# Editing a minibinder against bacterial SufE

The starting design was a helical minibinder of 84 residues, modelled against SufE, a bacterial protein associated with iron-sulfur metabolism. Every structure and outcome described here was predicted by computer, and none was measured in a laboratory.

Target sequence: MTAKDKKQALLTELAHFKDAQQRFAYVVEQGRRQEPLKETFKIDAYRVEGCLAKLWLVSEFKEGKCYFHTDSESAIMKGISTVLCNFYSDLTPLEIVSHDPSFLAEVGITQHLTPNRRNGLARVWEKIRDYAQTQLTSVSEPKRKLE

Starting binder sequence: SEKMREEIDRLFDKVLKRIIEENDDELSDRFILMVTSHKNQEELLLTLKVFDKLDAKGMRKMLKLFEKDPAKFMEKIKKLVKKQ

The two are predicted to dock like this:
């Protein structure tokens, strides 16, 4: 499924919720259903700096695609970060760097966050984007043309 | 009850906007969690009408009660609505 297809699917799913509190209920439930990170991953190396609520992001690259896992002390931040991680997982590095998380504003989530929460989510996106950028540099080396 | 849903949405936005203006991340999180846990829309509407009249200190007191004993929270909400 391409990033374009994933965005449309998410917007369609969230369109079933007519008001903001219902969309937040969906987001909170996504975080609750997500398996918590093992305590061994809740270390400073995986912590997202600049997020006032403790939030961890674990990134991996497998078979040409990125995968992201998160946890947080804030149920709200965990919910929204889980939505981000689920969106950007199973995408190529190029797809990730080409598609910012503007869909969160489109569904009305970001305007109901405090400035600190919005800033924390921006830090999460930066970590996802930077990870994908690193993989893109490693994968984008031109193959030699056989003659 | 489309009118009730519209009033819930309006009050949710109004109360949350005031919390955001106070730059209180914990209060914002706790308020959203309390709202999203309600399954009864009539009770949610009463709750939001009460919260619309509370300052941040009053909100924290009511959220603490909700988190400890949701049944007593709802009894208190209904009593406060009658005084309004």
């Amino acid at each position: 499924m391409t990033a374009k297809d994933k965005k449309q699917a998410l917007l369609t799913e969230l369109a079933h919720f007519k008001d903001a509190q219902q969309r937040f209920a969906y987001v909170v439930e996504q975080g609750r259903r997500q398996e918590p990170l093992k305590e061994t991953f809740k270390i400073d190396a995986y912590r997202v700096e600049g997020c006032l609520a403790k939030l961890w992001l674990v990134s991996e690259f497998k078979e040409g695609k990125c995968y992201f896992h998160t946890d947080s002390e804030s149920a709200i931040m965990k919910g929204i970060s889980t939505v981000l991680c689920n969106f950007y997982s199973d995408l190529t590095p190029l797809e990730i760097v080409s598609h910012d998380p503007s869909f969160l504003a489109e569904v009305g989530i970001t305007q109901h966050l405090t400035p600190n929460r919005r800033n924390g989510l921006a830090r999460v996106w930066e970590k996802i984007r930077d990870y994908a950028q690193t993989q893109l540099t490693s994968v984008s080396e031109p193959k030699r043309k056989l003659e | 009850s489309e009118k009730m849903r519209e009033e819930i949405d309006r009050l949710f936005d109004k109360v949350l906007k005031r919390i955001i203006e106070e730059n209180d991340d914990e209060l914002s999180d706790r308020f959203i969690l309390m709202v999203t846990s309600h399954k009864n829309q009539e009770e949610l509407l009463l709750t939001l009408k009460v919260f619309d009249k509370l300052d941040a200190k009053g909100m924290r007191k009511m959220l603490k009660l909700f988190e400890k004993d949701p049944a007593k929270f709802m009894e208190k909400i209904k009593k406060l609505v009658k005084k309004q």

The binder lay with two helices against the target. Along helix 1, R5, I8 and D9 met the target's stretch from K18 to Q21. Binder F12 rested on target A20, Q21 and F24, while binder D13, L16 and I20 gathered around target H112.

On helix 2, binder D25 and D29 made polar contacts with target S74, T114, N116 and R117. Farther along, binder I32, L33 and T36 covered a nonpolar patch formed by target F24, A25, V28, A75 and I76.

Each trial edited the best design so far, called the incumbent, and was compared with it. Edited positions always belong to the binder.

## Trial 1

The edit was M to V at position 4, a helix 1 site with no lasting contact with the target. The variant ranked better and became the incumbent. Valine made no steady contact either, but binder F12 now reached target H112, and binder L44 and the backbone of V35 engaged target Q21. The benefit may have been indirect, through a shift in how the helices settled.

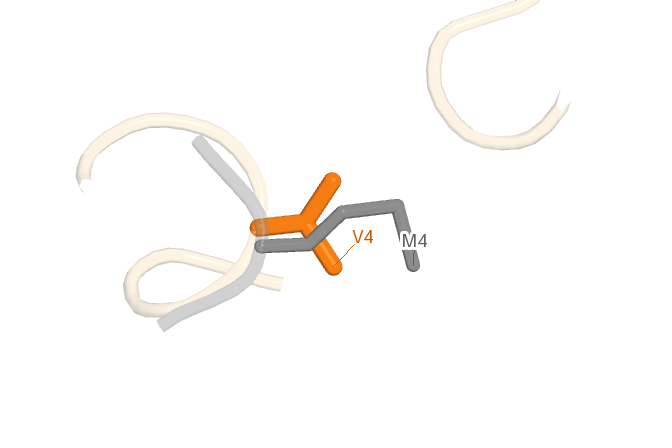
M to V at position 4, with the old side chain gray and the new one orange; target residues, blue in close-ups, are too distant to appear. Here and below, any dashes link polar atoms that lie close in one sampled model; the description keeps to bonds found in a majority of the models.

## Trial 2

This trial combined D to N at position 9 with L to V at position 16. The aspartate had lain against the similarly charged target D19, and the leucine against target H112. The pair was predicted to be harmful and was dropped. Both replacements kept those neighbours, but binder V35 lost its backbone hydrogen bond to target Q21. Any relief of charge repulsion was apparently outweighed, perhaps by valine's shorter reach.

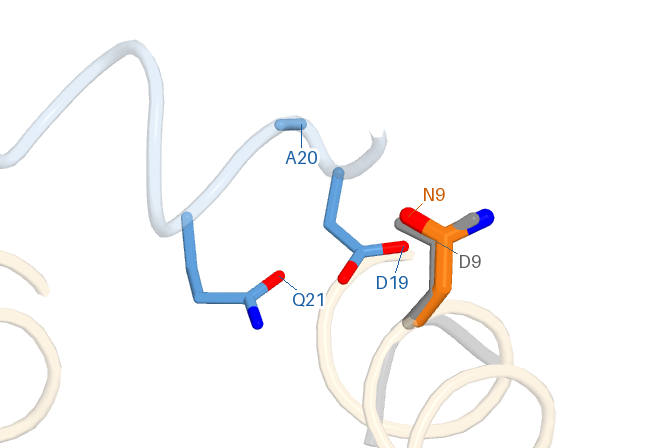
D to N at position 9, beside target D19, A20 and Q21.

## Trial 3

The edits were D to L at position 25 and D to Y at position 29. Both aspartates had formed salt bridges with target R117. The first also hydrogen-bonded to target T114 and N116, and the second to target S74. The variant ranked far worse and was discarded. It could not be placed reliably on the target, plausibly because neither replacement could balance the arginine's charge.

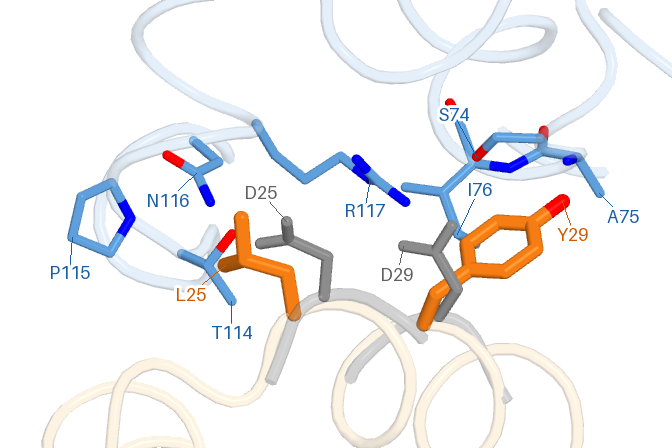
D to L at position 25 and D to Y at position 29, overlaid on the incumbent's pose near target S74, T114, N116 and R117.

## Trial 4

Next came L to I at position 16 and T to V at position 36. The leucine had touched target H112, and the threonine target F24 and A25. The result was predicted to bind better, and both edits were carried forward.

The new residues kept the same partners, while target Q21 gained a hydrogen bond to the backbone of binder H38 and lost touch with binder F12. Valine resembles threonine with a methyl in place of the hydroxyl, which may suit the nonpolar patch, although either edit could have supplied the gain.

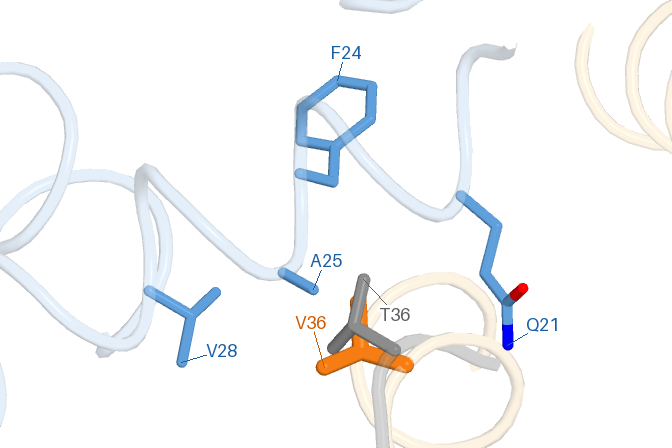
T to V at position 36, with target Q21, F24, A25 and V28.

## Trial 5

H to I at position 38 was paired with L to K at position 46. The histidine, in a loop, had bonded to target Q21 through its backbone, while the leucine in helix 3 had no regular target partner. The edits were predicted to be neutral, so the incumbent stayed. Isoleucine preserved the bond, as expected for a main-chain interaction, and lysine found no partner.

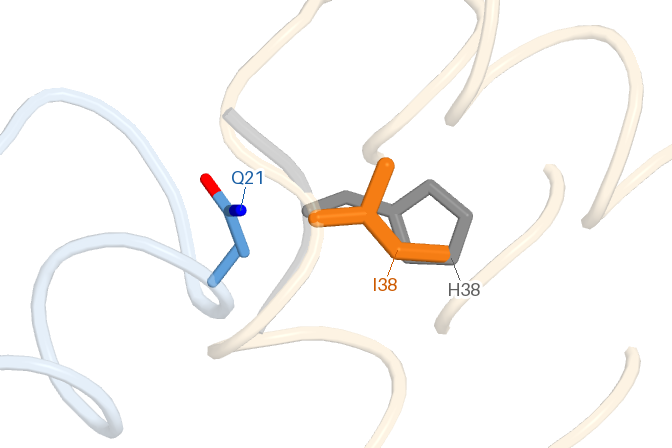
H to I at position 38, next to target Q21.

## Trial 6

Helix 1 received R to K at position 5 and F to W at position 12. The arginine had made a salt bridge with target D19 and a hydrogen bond with Q21, and the phenylalanine had rested on target A20, F24 and H112. By the model, the variant was less likely to bind, and it was set aside.

Tryptophan kept the ring's contacts and added a hydrogen bond to target H112, but lysine held none of the arginine's. That loss may have outweighed the new bond, or the larger ring may have fitted less well.

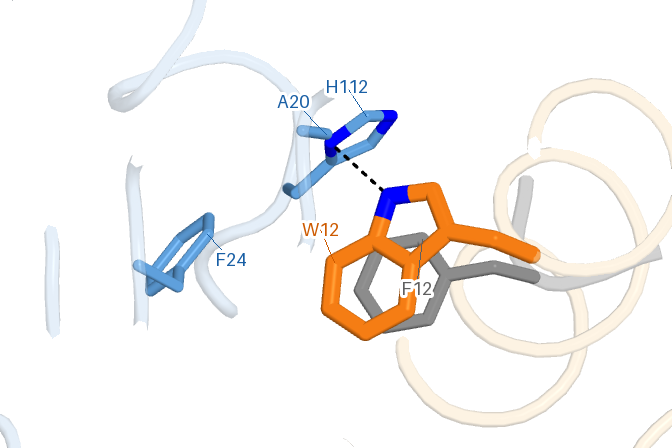
F to W at position 12, among target A20, F24 and H112.

## Trial 7

The edits were D to A at position 29 and I to F at position 32. The aspartate had engaged target S74, I76 and R117, and the isoleucine had lain on target F24 and I76. Together they were predicted to be strongly deleterious, and neither was kept. No dependable binding arrangement emerged. Removing the carboxylate, crowding the patch with a ring, or both could have been responsible.

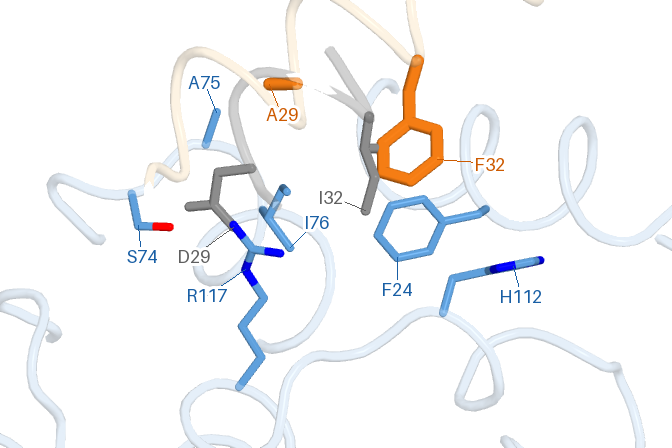
D to A at position 29 and I to F at position 32, with target F24, S74, I76 and R117.

## Trial 8

D to S at position 13 accompanied I to K at position 20. The aspartate had hydrogen-bonded to target H112, and the isoleucine had covered target H112, L113 and T114. This design ranked worse, leaving the incumbent in place.

Serine only grazed the histidine. Lysine kept the packing and bonded to the backbone of target Q111, but brought its positive charge near target R118. Binder H38 also lost its bond to target Q21. Repulsion and lost hydrogen bonds could each have contributed.

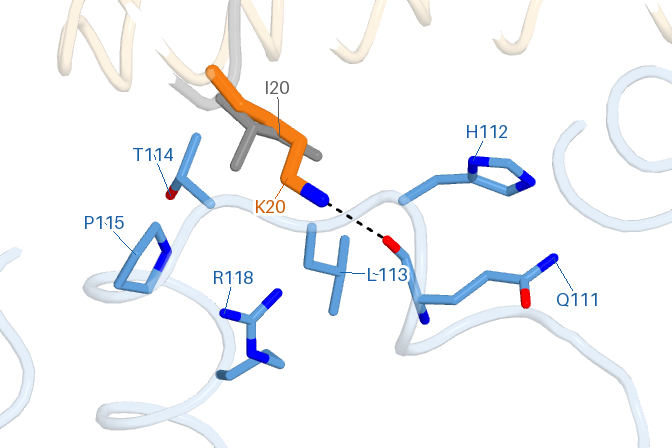
I to K at position 20, alongside target Q111 through P115 and R118.

## Trial 9

The single edit was D to S at position 24, a loop residue that just brushed target T114. It was predicted to be harmless but brought no advantage and was not adopted. Serine made the same glancing contact, suggesting that this acid contributed little to the interface.

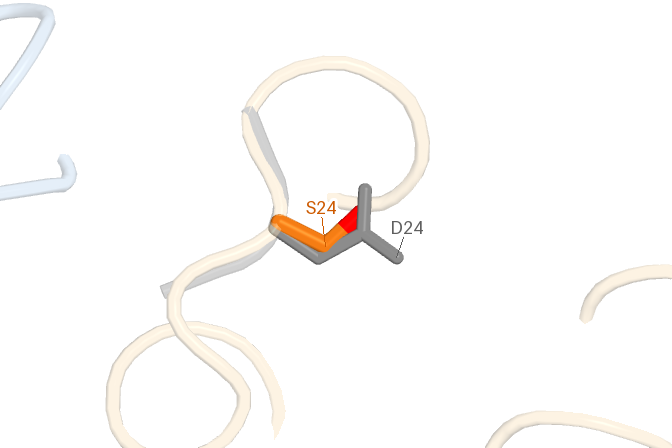
D to S at position 24, with no target residue near enough to draw.

## Trial 10

I to L at position 16 restored the starting residue, and L to M at position 44 altered helix 3. The outgoing residues had touched target H112 and Q21, respectively. The variant was predicted to bind worse and was dropped.

Both contacts survived, but binder F12 traded target H112 for Q21, and the hydrogen bonds from binder D9 and V35 to the target disappeared. Isoleucine's shape may help seat helix 1, though the methionine prevented a clean comparison.

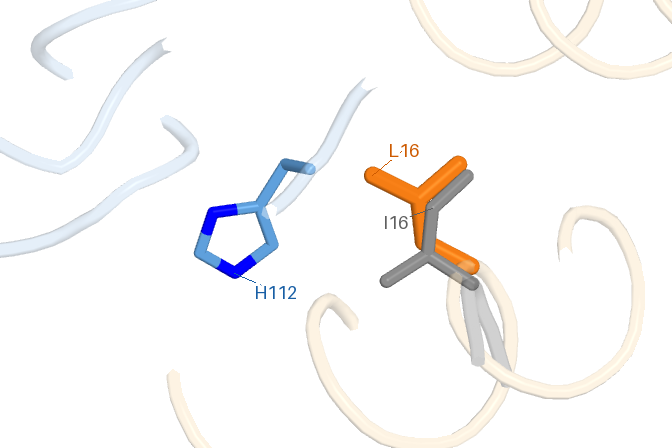
I to L at position 16, beside target H112.

## Trial 11

This trial joined R to Y at position 5 with D to V at position 29. The arginine had bonded to target D19 and Q21, while the aspartate had contacted target S74, I76 and R117. The model found the variant far less likely to bind, and the incumbent stood. Its position on the target was uncertain, possibly because salt bridges had been removed from both helices at once.

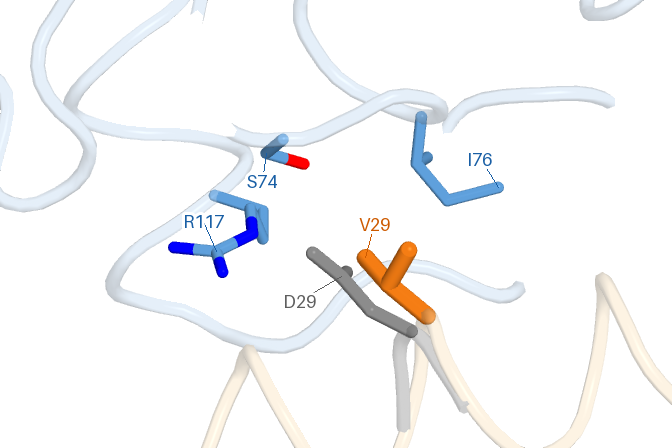
D to V at position 29, superimposed on the incumbent's pose near target S74, I76 and R117.

## Trial 12

D to Y at position 29 was now tested alone, replacing the aspartate that met target S74, I76 and R117. The edit was predicted to be very harmful and was rejected. Again the model gave no reliable placement, so a change here was enough to unsettle the complex. Tyrosine's bulk might have mattered, but the alanine and valine variants, though carrying other edits, pointed to the missing carboxylate as a shared cause.

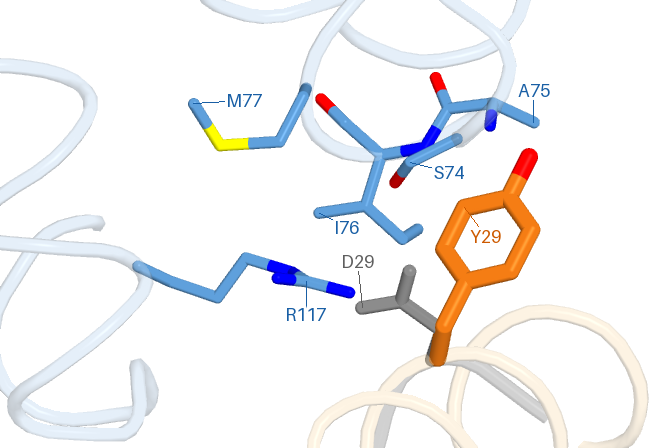
D to Y at position 29, laid onto the incumbent's pose beside target S74 through M77 and R117.

## Trial 13

The edits were I to S at position 16 and L to V at position 44, whose side chains had leaned on target H112 and Q21, respectively. The combination ranked worse and was not retained. Both smaller residues still reached their partners, and binder R5 picked up target K18, but binder H38 lost its bond to target Q21. Reduced nonpolar surface at either site was a plausible cause.

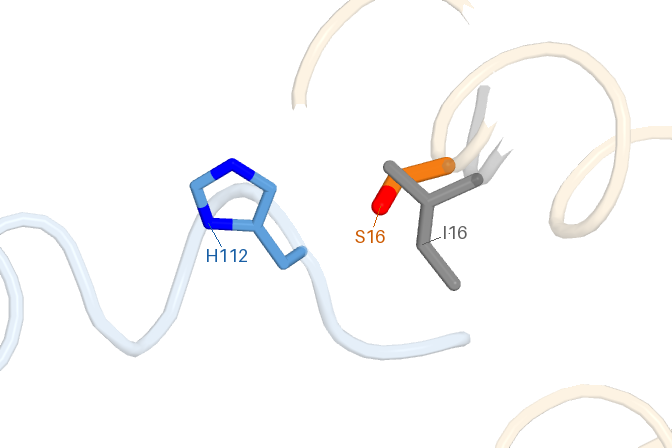
I to S at position 16, with target H112.

## Trial 14

D to G at position 9 came with D to E at position 25. The first aspartate had touched target D19 and bonded to the backbone of A20, and the second had engaged target T114, N116 and R117. The variant was predicted to bind far worse and was discarded.

Glycine scarcely reached target D19 and lost the hydrogen bond. Glutamate extended to target L52 and still bonded to N116, but gave up the T114 hydrogen bond and the R117 salt bridge. The binder's backbone bonds to target Q21 also vanished. The longer acid probably fitted poorly, and glycine may also have loosened helix 1.

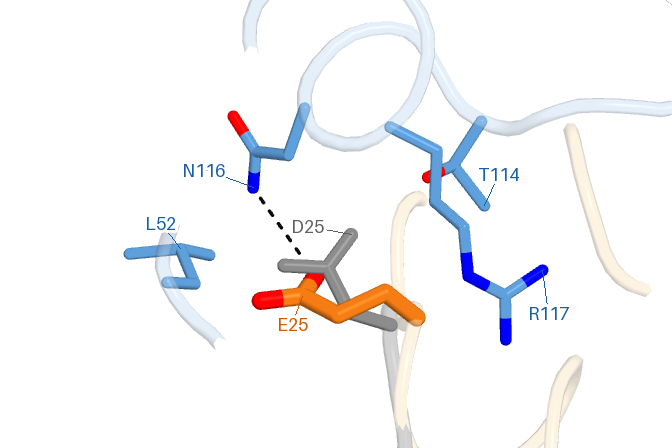
D to E at position 25, among target L52, T114, N116 and R117.

## Trial 15

The lone edit was F to Q at position 12, where the ring had lain against target A20, F24 and H112. It was predicted to be deleterious, so phenylalanine stayed. Glutamine left those partners for target Q21, touching it and bonding to its backbone. This polar interaction apparently could not replace the ring's broad nonpolar packing.

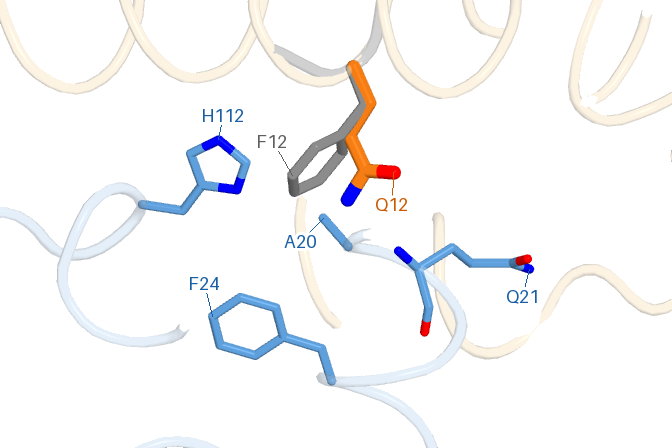
F to Q at position 12, with target A20, Q21, F24 and H112.

## Trial 16

D to E at position 9 was combined with H to F at position 38. The aspartate had contacted target D19 and A20, and the histidine's backbone target Q21. The variant ranked about level with the incumbent, which was retained.

Those contacts persisted, and glutamate added a salt bridge to target R23. Binder R5 also settled against target D19, and binder Q41 bonded to target Q21. The contacts did not explain why these additions brought no gain.

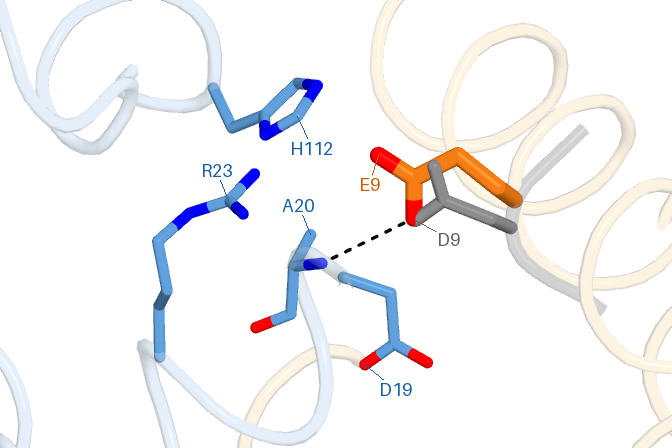
D to E at position 9, near target D19, A20, R23 and H112.

## Trial 17

The edits were I to A at position 8 and S to A at position 37, neither of which touched the target consistently in the incumbent. They were predicted to be helpful as a pair, and the variant became the incumbent.

Neither alanine made steady contact, but binder R5 now lay against target K18 and D19 and bonded to the backbone of K18. Binder D9 also no longer held its charge close to that of target D19. Alanine favors helices, so an indirect effect on helix stability or seating was plausible.

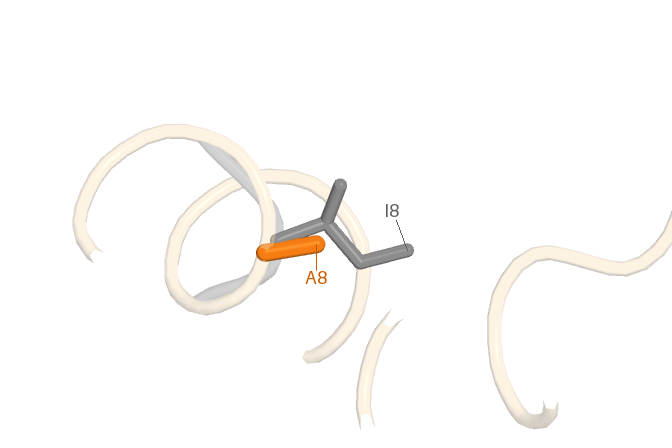
I to A at position 8, with no target residue close enough to show.

## Trial 18

The edit was N to Y at position 23, a loop residue that skimmed target T114, P115 and N116. It was predicted to be neutral and was not carried forward. Tyrosine rested against target P115, a common pairing of rings, but this contact may have been too peripheral to matter.

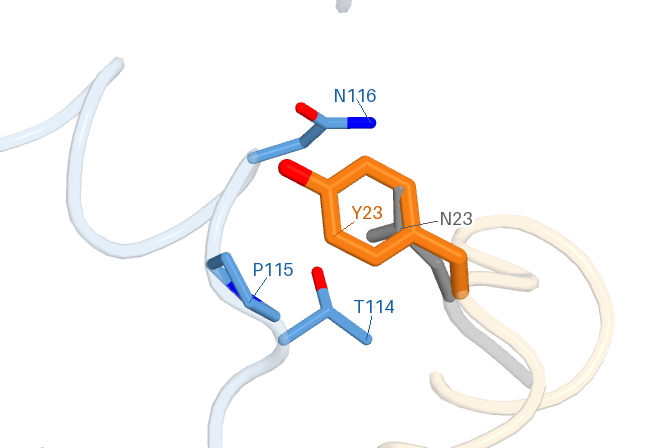
N to Y at position 23, beside target T114, P115 and N116.

## The final design

The best design came from trial 17. It carried M to V at position 4, I to A at position 8, L to I at position 16, T to V at position 36 and S to A at position 37. It ranked far better than the start, and its interface was predicted with confidence.

Final binder sequence: SEKVREEADRLFDKVIKRIIEENDDELSDRFILMVVAHKNQEELLLTLKVFDKLDAKGMRKMLKLFEKDPAKFMEKIKKLVKKQ

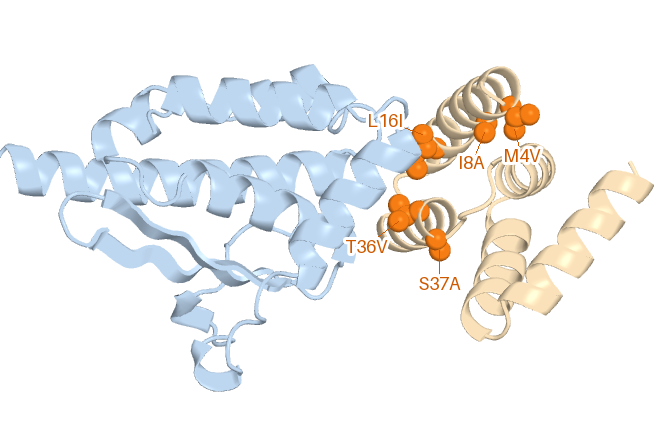
The whole final complex, with the target pale blue, the binder pale orange and side chains that differ from the start as orange spheres.

## What SufE wants from a binder

The predictions favored aspartates at binder positions 25 and 29, paired with target R117 and hydrogen-bonded to nearby polar groups. The evidence was firmest for position 29, since position 25 was never edited alone. Beside them, nonpolar binder I32, L33 and V36 covered the patch around target F24 and I76.

On helix 1, the predictions favored phenylalanine at position 12, with binder D13, I16 and I20 surrounding target H112. Arginine at position 5 and an acid at position 9 suited the target's K18 to A20 stretch, while binder L44 and the backbones of V35 and H38 held target Q21. Most of these preferences came from paired edits and remained tentative.

Away from direct contact, valine at position 4 and the alanine pair at 8 and 37 were favored, while loop edits at 23, 24 and 38 made little difference. The predictions argued against replacing either helix 2 aspartate or trading the ring at position 12 for a polar chain and, less certainly, against shrinking position 16 or placing a positive charge near target R118.